Changing a minibinder against a Porphyromonas DUF4286 protein

Our target is a DUF4286 domain-containing protein from Porphyromonas.

Target sequence: MDKYIYNITFHVSKAVSKEVLEYIKTSLIPIWNGYSHWDTPRLMRVHTPQEDVEAFALQYEVKSIDRLSEFNEHTDKALLLLLDAYPQKVMPFSVLMQEEVWDA

Starting minibinder: MSERERIEERLFELLREYAREKGREVSDEDLREFAAFMRRIGYGDPDNPDKLFEMFDTALSLFGSLSAALRFSGLR

Modelled complex:
Amino acid sequence: MDKYIYNITFHVSKAVSKEVLEYIKTSLIPIWNGYSHWDTPRLMRVHTPQEDVEAFALQYEVKSIDRLSEFNEHTDKALLLLLDAYPQKVMPFSVLMQEEVWDA
Amino acid sequence: MSERERIEERLFELLREYAREKGREVSDEDLREFAAFMRRIGYGDPDNPDKLFEMFDTALSLFGSLSAALRFSGLR
């Protein structure tokens, strides 16, 4: 069975990055954990050379690719509340990844 | 012309007019690449462009240029 990871990376102005990270931890993740199409959240700081921008990646293991088709990040209320609270300070990028297997 | 190319051309036209209205100096090359990126990640609905424009403004606010936004997103 193929393993899929949903990754969303938040690029955030340093001016609000502490507040945005707190929202992700205390509001977004608890709500998103309730969705049935994924589980196993991982939240990571992404180290980049940008001077005034921080980046955080949130990943979920996808349980059902078919159920994931019902998720629309552009209408998700928890995500929209974050974007609307910090206008022009948060830019999310999402990608669906599939685990590749190799011999080491 | 494929459907993908038609959508991206329409998004480019919308972004170019928006940039002009806002007095932003951005190259056509950068606008085309940004339009393609927005379509690929789901912000490219030419019939409802408000989110496209919001992402354009956010990219400039955070990164200073569309080229920088594309580079730091890992797509360039």
């Amino acid at each position: 069975m193929d393993k899929y990871i949903y990754n969303i990376t938040f690029h955030v102005s340093k001016a609000v990055s502490k507040e945005v990270l707190e929202y992700i931890k205390t509001s977004l993740i608890p709500i998103w954990n309730g969705y049935s199409h994924w589980d196993t959240p991982r939240l990571m700081r992404v180290h980049t050379p940008q001077e005034d921008v921080e980046a955080f990646a949130l990943q979920y293991e996808v349980k059902s690719i078919d159920r994931l088709s019902e998720f629309n990040e552009h209408t998700d209320k928890a995500l929209l509340l974050l974007l609307d609270a910090y206008p022009q300070k948060v830019m999310p990028f999402s990608v669906l990844m599939q685990e590749e297997v190799w011999d080491a | 012309m494929s459907e993908r190319e038609r959508i991206e051309e329409r998004l480019f036209e919308l972004l170019r007019e928006y940039a002009r209205e806002k007095g932003r100096e951005v190259s056509d090359e950068d606008l085309r690449e940004f339009a393609a990126f927005m379509r690929r990640i789901g912000y490219g609905d030419p019939d409802n462009p408000d989110k496209l424009f919001e992402m354009f403004d956010t990219a400039l606010s955070l990164f200073g240029s569309l080229s920088a936004a594309l580079r730091f997103s890992g797509l360039r």

All structures and outcomes here are computed, with a predicted interface score standing in for experiment.

We begin with A59Y, which is inferior to the starting design by the score. The binder's Ala59, in helix 3, rests against target Met91, and with tyrosine there the complex cannot be modelled with confidence. The ring may be too large for the space.

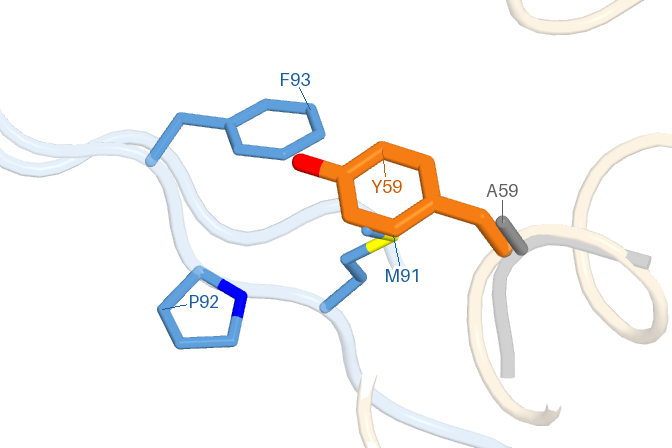
A59Y laid onto the parent's pose near target Met91, Pro92 and Phe93, with the old side chain gray, the new one orange and the target blue. Each close-up shows one of several predicted models, with close polar atoms joined by dashes; a bond that most other predictions lack is treated as absent in the text.

Next we pair Y43F with L62M, and predicted binding is stronger. In a binder loop, Tyr43 lay against target His74, whereas Phe43 meets Leu80 and Leu83, a natural setting for a ring without a hydroxyl. The binder's backbone hydrogen bonds to His74 disappear. In helix 3, flexible Met62 keeps leucine's contacts with target His11, Val53 and Lys89, trades Ser13 for Val12 and Val90, and hydrogen bonds to the Gln50 backbone. Either change could be responsible, and both enter the parent.

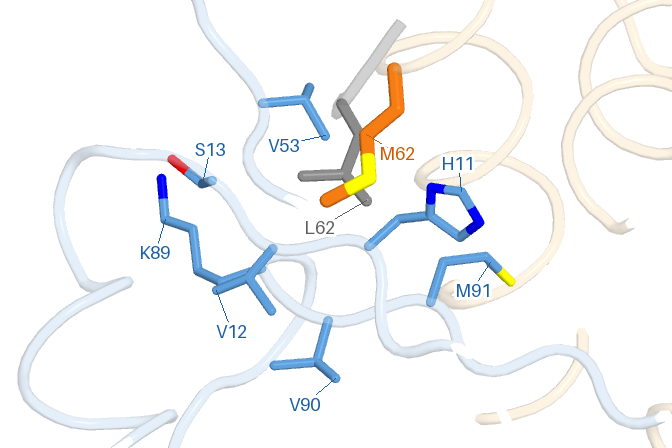
L62M among target His11, Val12, Ser13, Val53, Lys89, Val90 and Met91.

With F43K and A59S, predicted binding is far weaker, and no reliable pose emerges. Lysine replaces the ring that covered the target's leucines, while serine puts a hydroxyl near target Met91. Both add polarity beside greasy surfaces, but we cannot separate their effects.

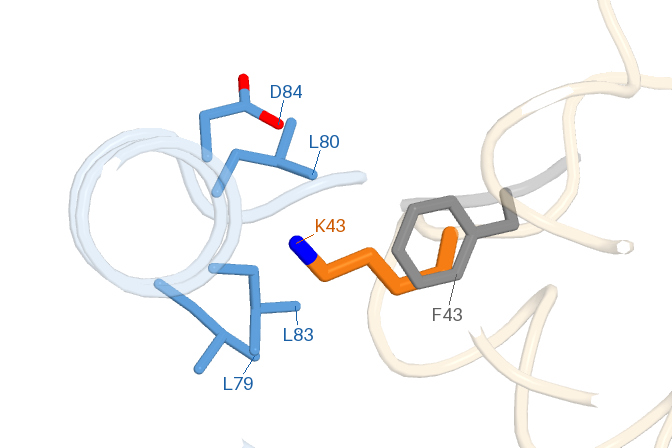
F43K laid onto the parent's pose near target Leu79, Leu80, Leu83 and Asp84.

F43R on its own is superior by the score. The binder's Arg43 keeps the contacts with target Leu80 and Leu83 and adds a salt bridge to Asp84. Its long stem and charged tip seem to suit this mixed surface, and this mutant becomes the parent.

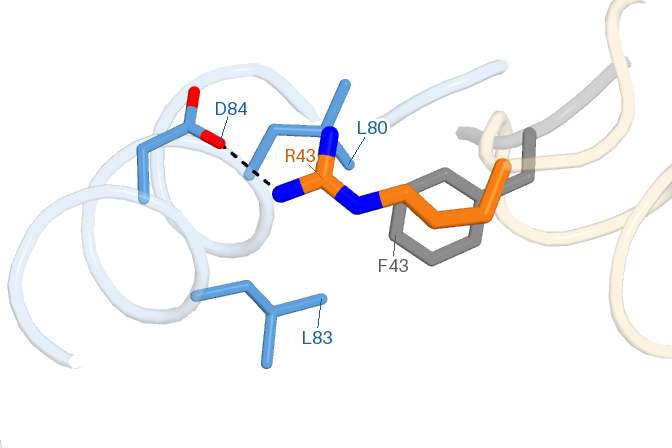
F43R beside target Leu80, Leu83 and Asp84.

Now take F37L, in helix 2, which weakens predicted binding. The binder's Phe37 touches target Pro92 and Phe93, but the smaller leucine reaches only Phe93. Binder Phe72 gains contact with target Gln50, apparently too little to compensate.

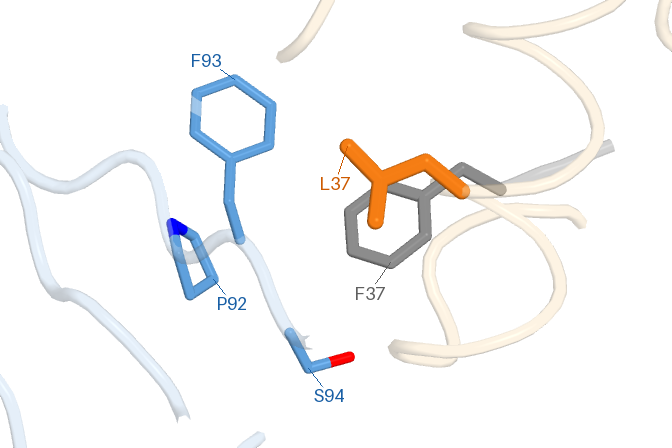
F37L beside target Pro92, Phe93 and Ser94.

The mutant carrying R43F and T58L is far inferior by the score, and its placement is uncertain. It gives up the salt bridge and alters binder Thr58, which sits against target Gln88 and Met91. Phe43 was tolerated earlier, so suspicion falls on the bulkier Leu58, although it is not tested alone.

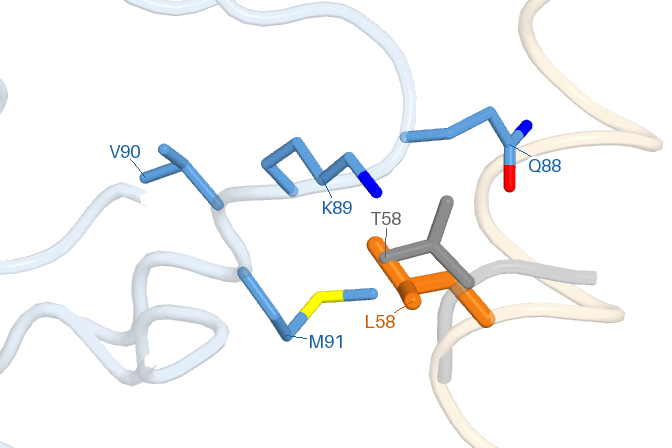
T58L near target Gln88, Lys89, Val90 and Met91.

Combining A59V and G74Y makes predicted binding much weaker, with no trustworthy pose. In the parent, Ala59 only grazes target Met91, and Gly74, in the binder's terminal loop, only grazes target Val95. Either larger side chain could crowd the interface.

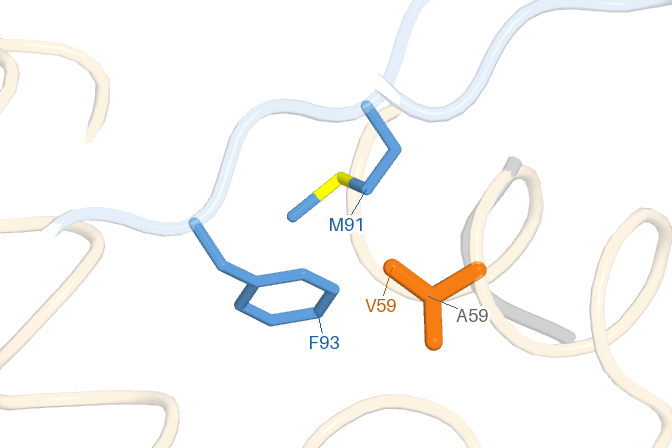
A59V near target Met91 and Phe93.

In helix 4, A69G with F72Y is inferior by the score. Binder position 69 stays at the fringe of target Phe93. Phe72 only brushed target His11 and Gln50, while Tyr72 lies against Pro49 and Gln50, and binder Ser73 gains a hydrogen bond to His11. These added contacts do not explain the decline, though glycine may destabilize the helix.

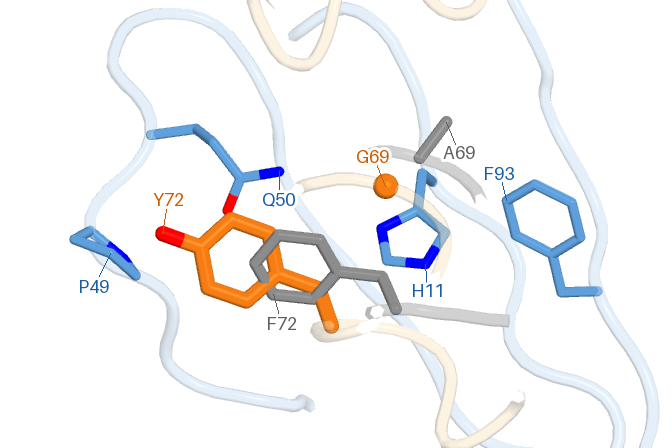
F72Y and A69G with target His11, Pro49, Gln50 and Phe93.

What about R43K? Predicted binding is far weaker, and the model finds no dependable pose. Keeping the positive charge is therefore not enough. Arginine's longer reach and flat guanidinium group may let it cover the target's leucines and meet Asp84 in a way lysine cannot. Lysine could also account for the earlier result with F43K and A59S.

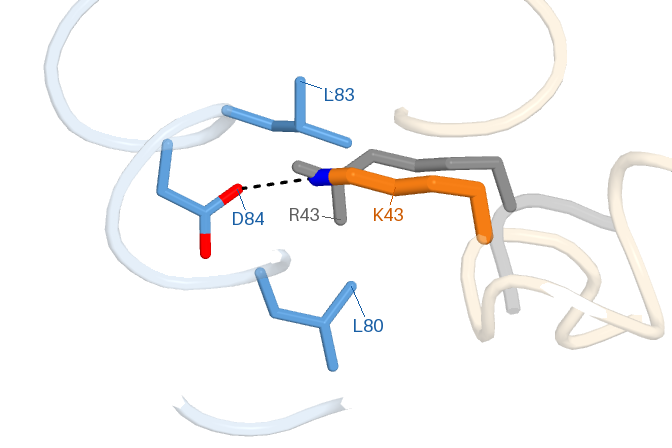
R43K near target Leu80, Leu83 and Asp84.

For R40L with S73R, the score marks the mutant as inferior. In binder helix 2, Arg40 lightly touches target Asn72 and Ser94, whereas leucine settles against Asn72 and offers no polar group. Binder position 73 contacts target Phe93 as either serine or arginine. The contacts leave the cause unclear.

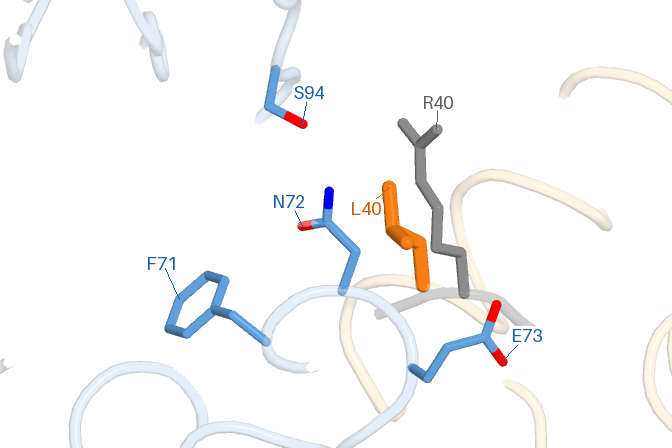
R40L near target Phe71, Asn72, Glu73 and Ser94.

R40S together with A59N leaves predicted binding far weaker and the pose unresolved. Serine lacks arginine's reach toward target Ser94, and asparagine brings a polar amide next to target Met91. Every mutant replacing the binder's Ala59 has lost ground, although only tyrosine is tested alone.

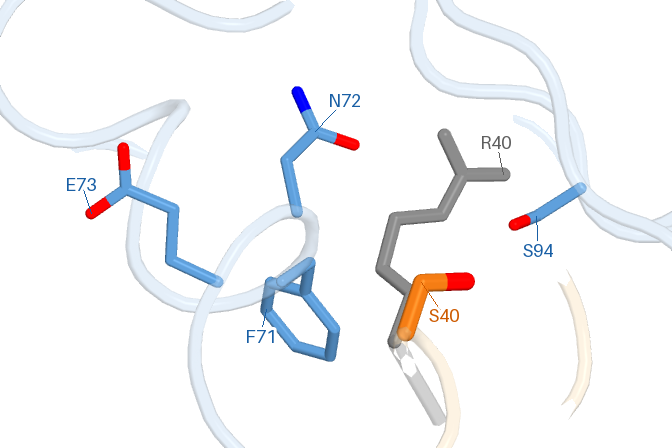
R40S laid onto the parent's pose near target Phe71, Asn72, Glu73 and Ser94.

We return to F37L, now with F72A, and the pair is superior by the score. Binder Leu37 again keeps target Phe93 and loses Pro92, while Ala72 just skims target His11. Elsewhere, binder Phe34 gains contact with target Met91, and Met38 with both Met91 and Phe93. A salt bridge from binder Lys51 to target Asp84 is lost, as is binder Phe63's contact with Phe93.

Since F37L alone was inferior on this same parent, F72A makes the difference, at least alongside Leu37. Removing that ring may let helix 2 settle more closely onto the target's strand. We carry both changes forward.

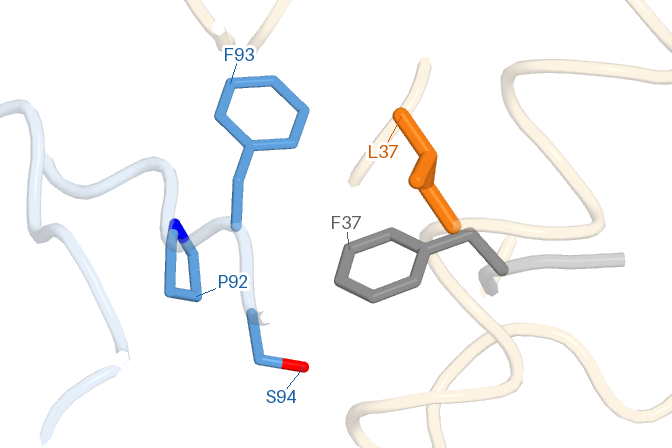
F37L with target Pro92, Phe93 and Ser94.

L37F plus S61A gives much weaker predicted binding. The restored ring contacts target Phe93, as leucine did, and binder position 61 loses its faint touch on target Gln88. Binder Met38 leaves Met91 and Phe93, and Arg40 loses the hydrogen bond it makes in the parent to the target's Ser94 backbone. The Lys51 salt bridge returns, suggesting a shift in seating that either change might cause.

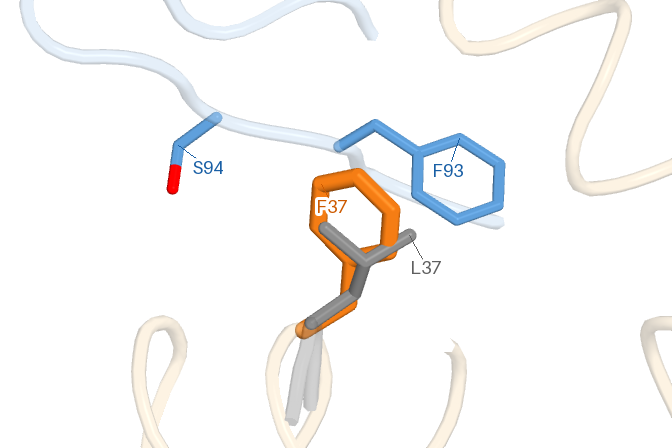
L37F beside target Phe93 and Ser94.

A69S adds just a hydroxyl, and the mutant is far inferior by the score. Both side chains make only marginal contact with target Phe93, so the local contacts explain little. Again, though, the binder's Met38 contacts and Arg40 hydrogen bond vanish while its Lys51 bridge reappears. Alanine may help hold the helices in the favored arrangement.

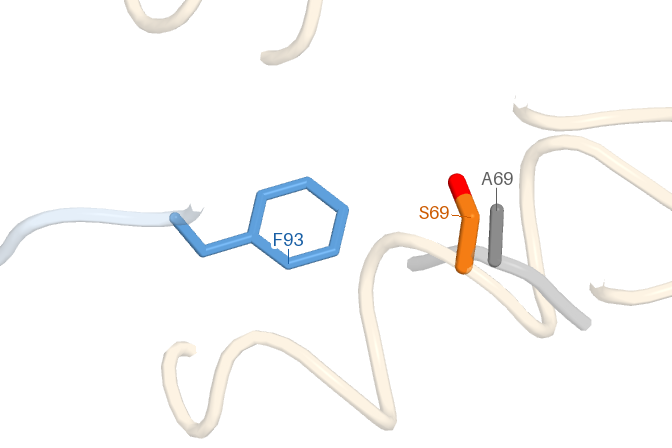
A69S near target Phe93.

When we make F63N and S73Y, predicted binding is far weaker and no convincing pose remains. Binder Phe63 spans target His11, Gln50 and Met91, and Ser73 sits against target Phe93. Lost aromatic surface at one site or added bulk at the other could be the cause.

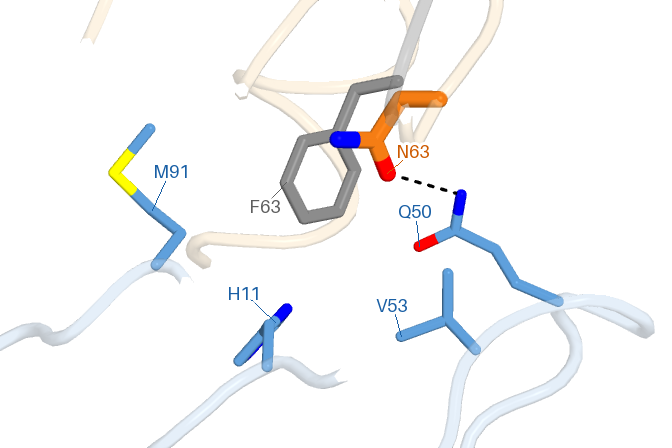
F63N near target His11, Gln50, Val53 and Met91.

The score puts M38N with R43Q far below the parent. Binder Asn38 has no stable contact where methionine covered target Met91 and Phe93. Neutral Gln43 keeps target Leu83 but loses Leu80 and the Asp84 salt bridge. Hydrogen bonds from binder Arg40 and Asp57 also go. Both changes remove contacts, so the cost may be shared.

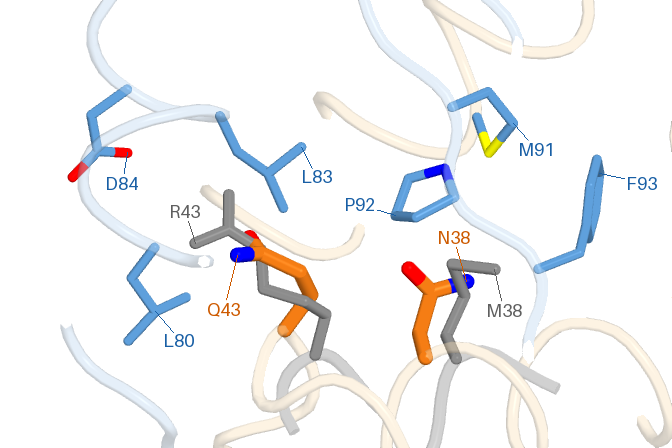
R43Q and M38N with target Leu80, Leu83, Asp84, Met91, Pro92 and Phe93.

With F63Q alone, predicted binding is much weaker. The binder's glutamine hydrogen bonds to target His11 but gives up the ring's packing on His11, Gln50 and Met91. Once more, binder Met38 disengages and the Lys51 bridge forms. A polar bond seems a poor substitute for broad aromatic contact here.

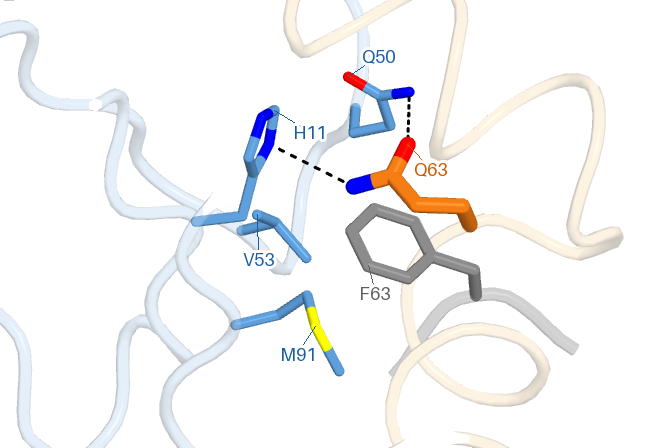
F63Q near target His11, Gln50, Val53 and Met91.

The best design therefore carries F37L, Y43R, L62M and F72A. It is far superior to the start by the score, with a confidently predicted interface.

Its sequence: MSERERIEERLFELLREYAREKGREVSDEDLREFAALMRRIGRGDPDNPDKLFEMFDTALSMFGSLSAALRASGLR

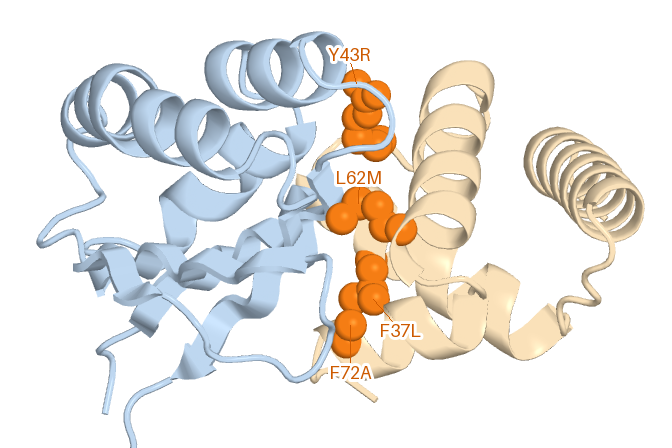
The final complex, with the target pale blue, the binder pale orange and the side chains that differ from the start as orange spheres.

So what does this target want? The predictions favor hydrophobic cover over its Met91 and Phe93, supplied by the binder's Phe34, Leu37, Met38, Met55 and Phe63, with Thr58 and Ser73 fitting alongside. They favor arginine at binder position 43, lying across target Leu80 and Leu83 and pairing with Asp84. Binder Met62, which arrived with another change, gives flexible cover around target His11 and Val53. Arg40 and Asp57 add hydrogen bonds to the target's Ser94 backbone and Gln88, respectively.

On the binder, the predictions also favor keeping alanine at 59 and 69, and pairing Leu37 with a small residue at 72. They argue against lysine at 43, polar replacements for Phe63 and, less certainly, a polar residue at 38 or more bulk at 58 and 73. A new polar contact is not enough by itself: the Lys51 salt bridge repeatedly accompanies weaker predicted binding when Met38 loses its hold on the target.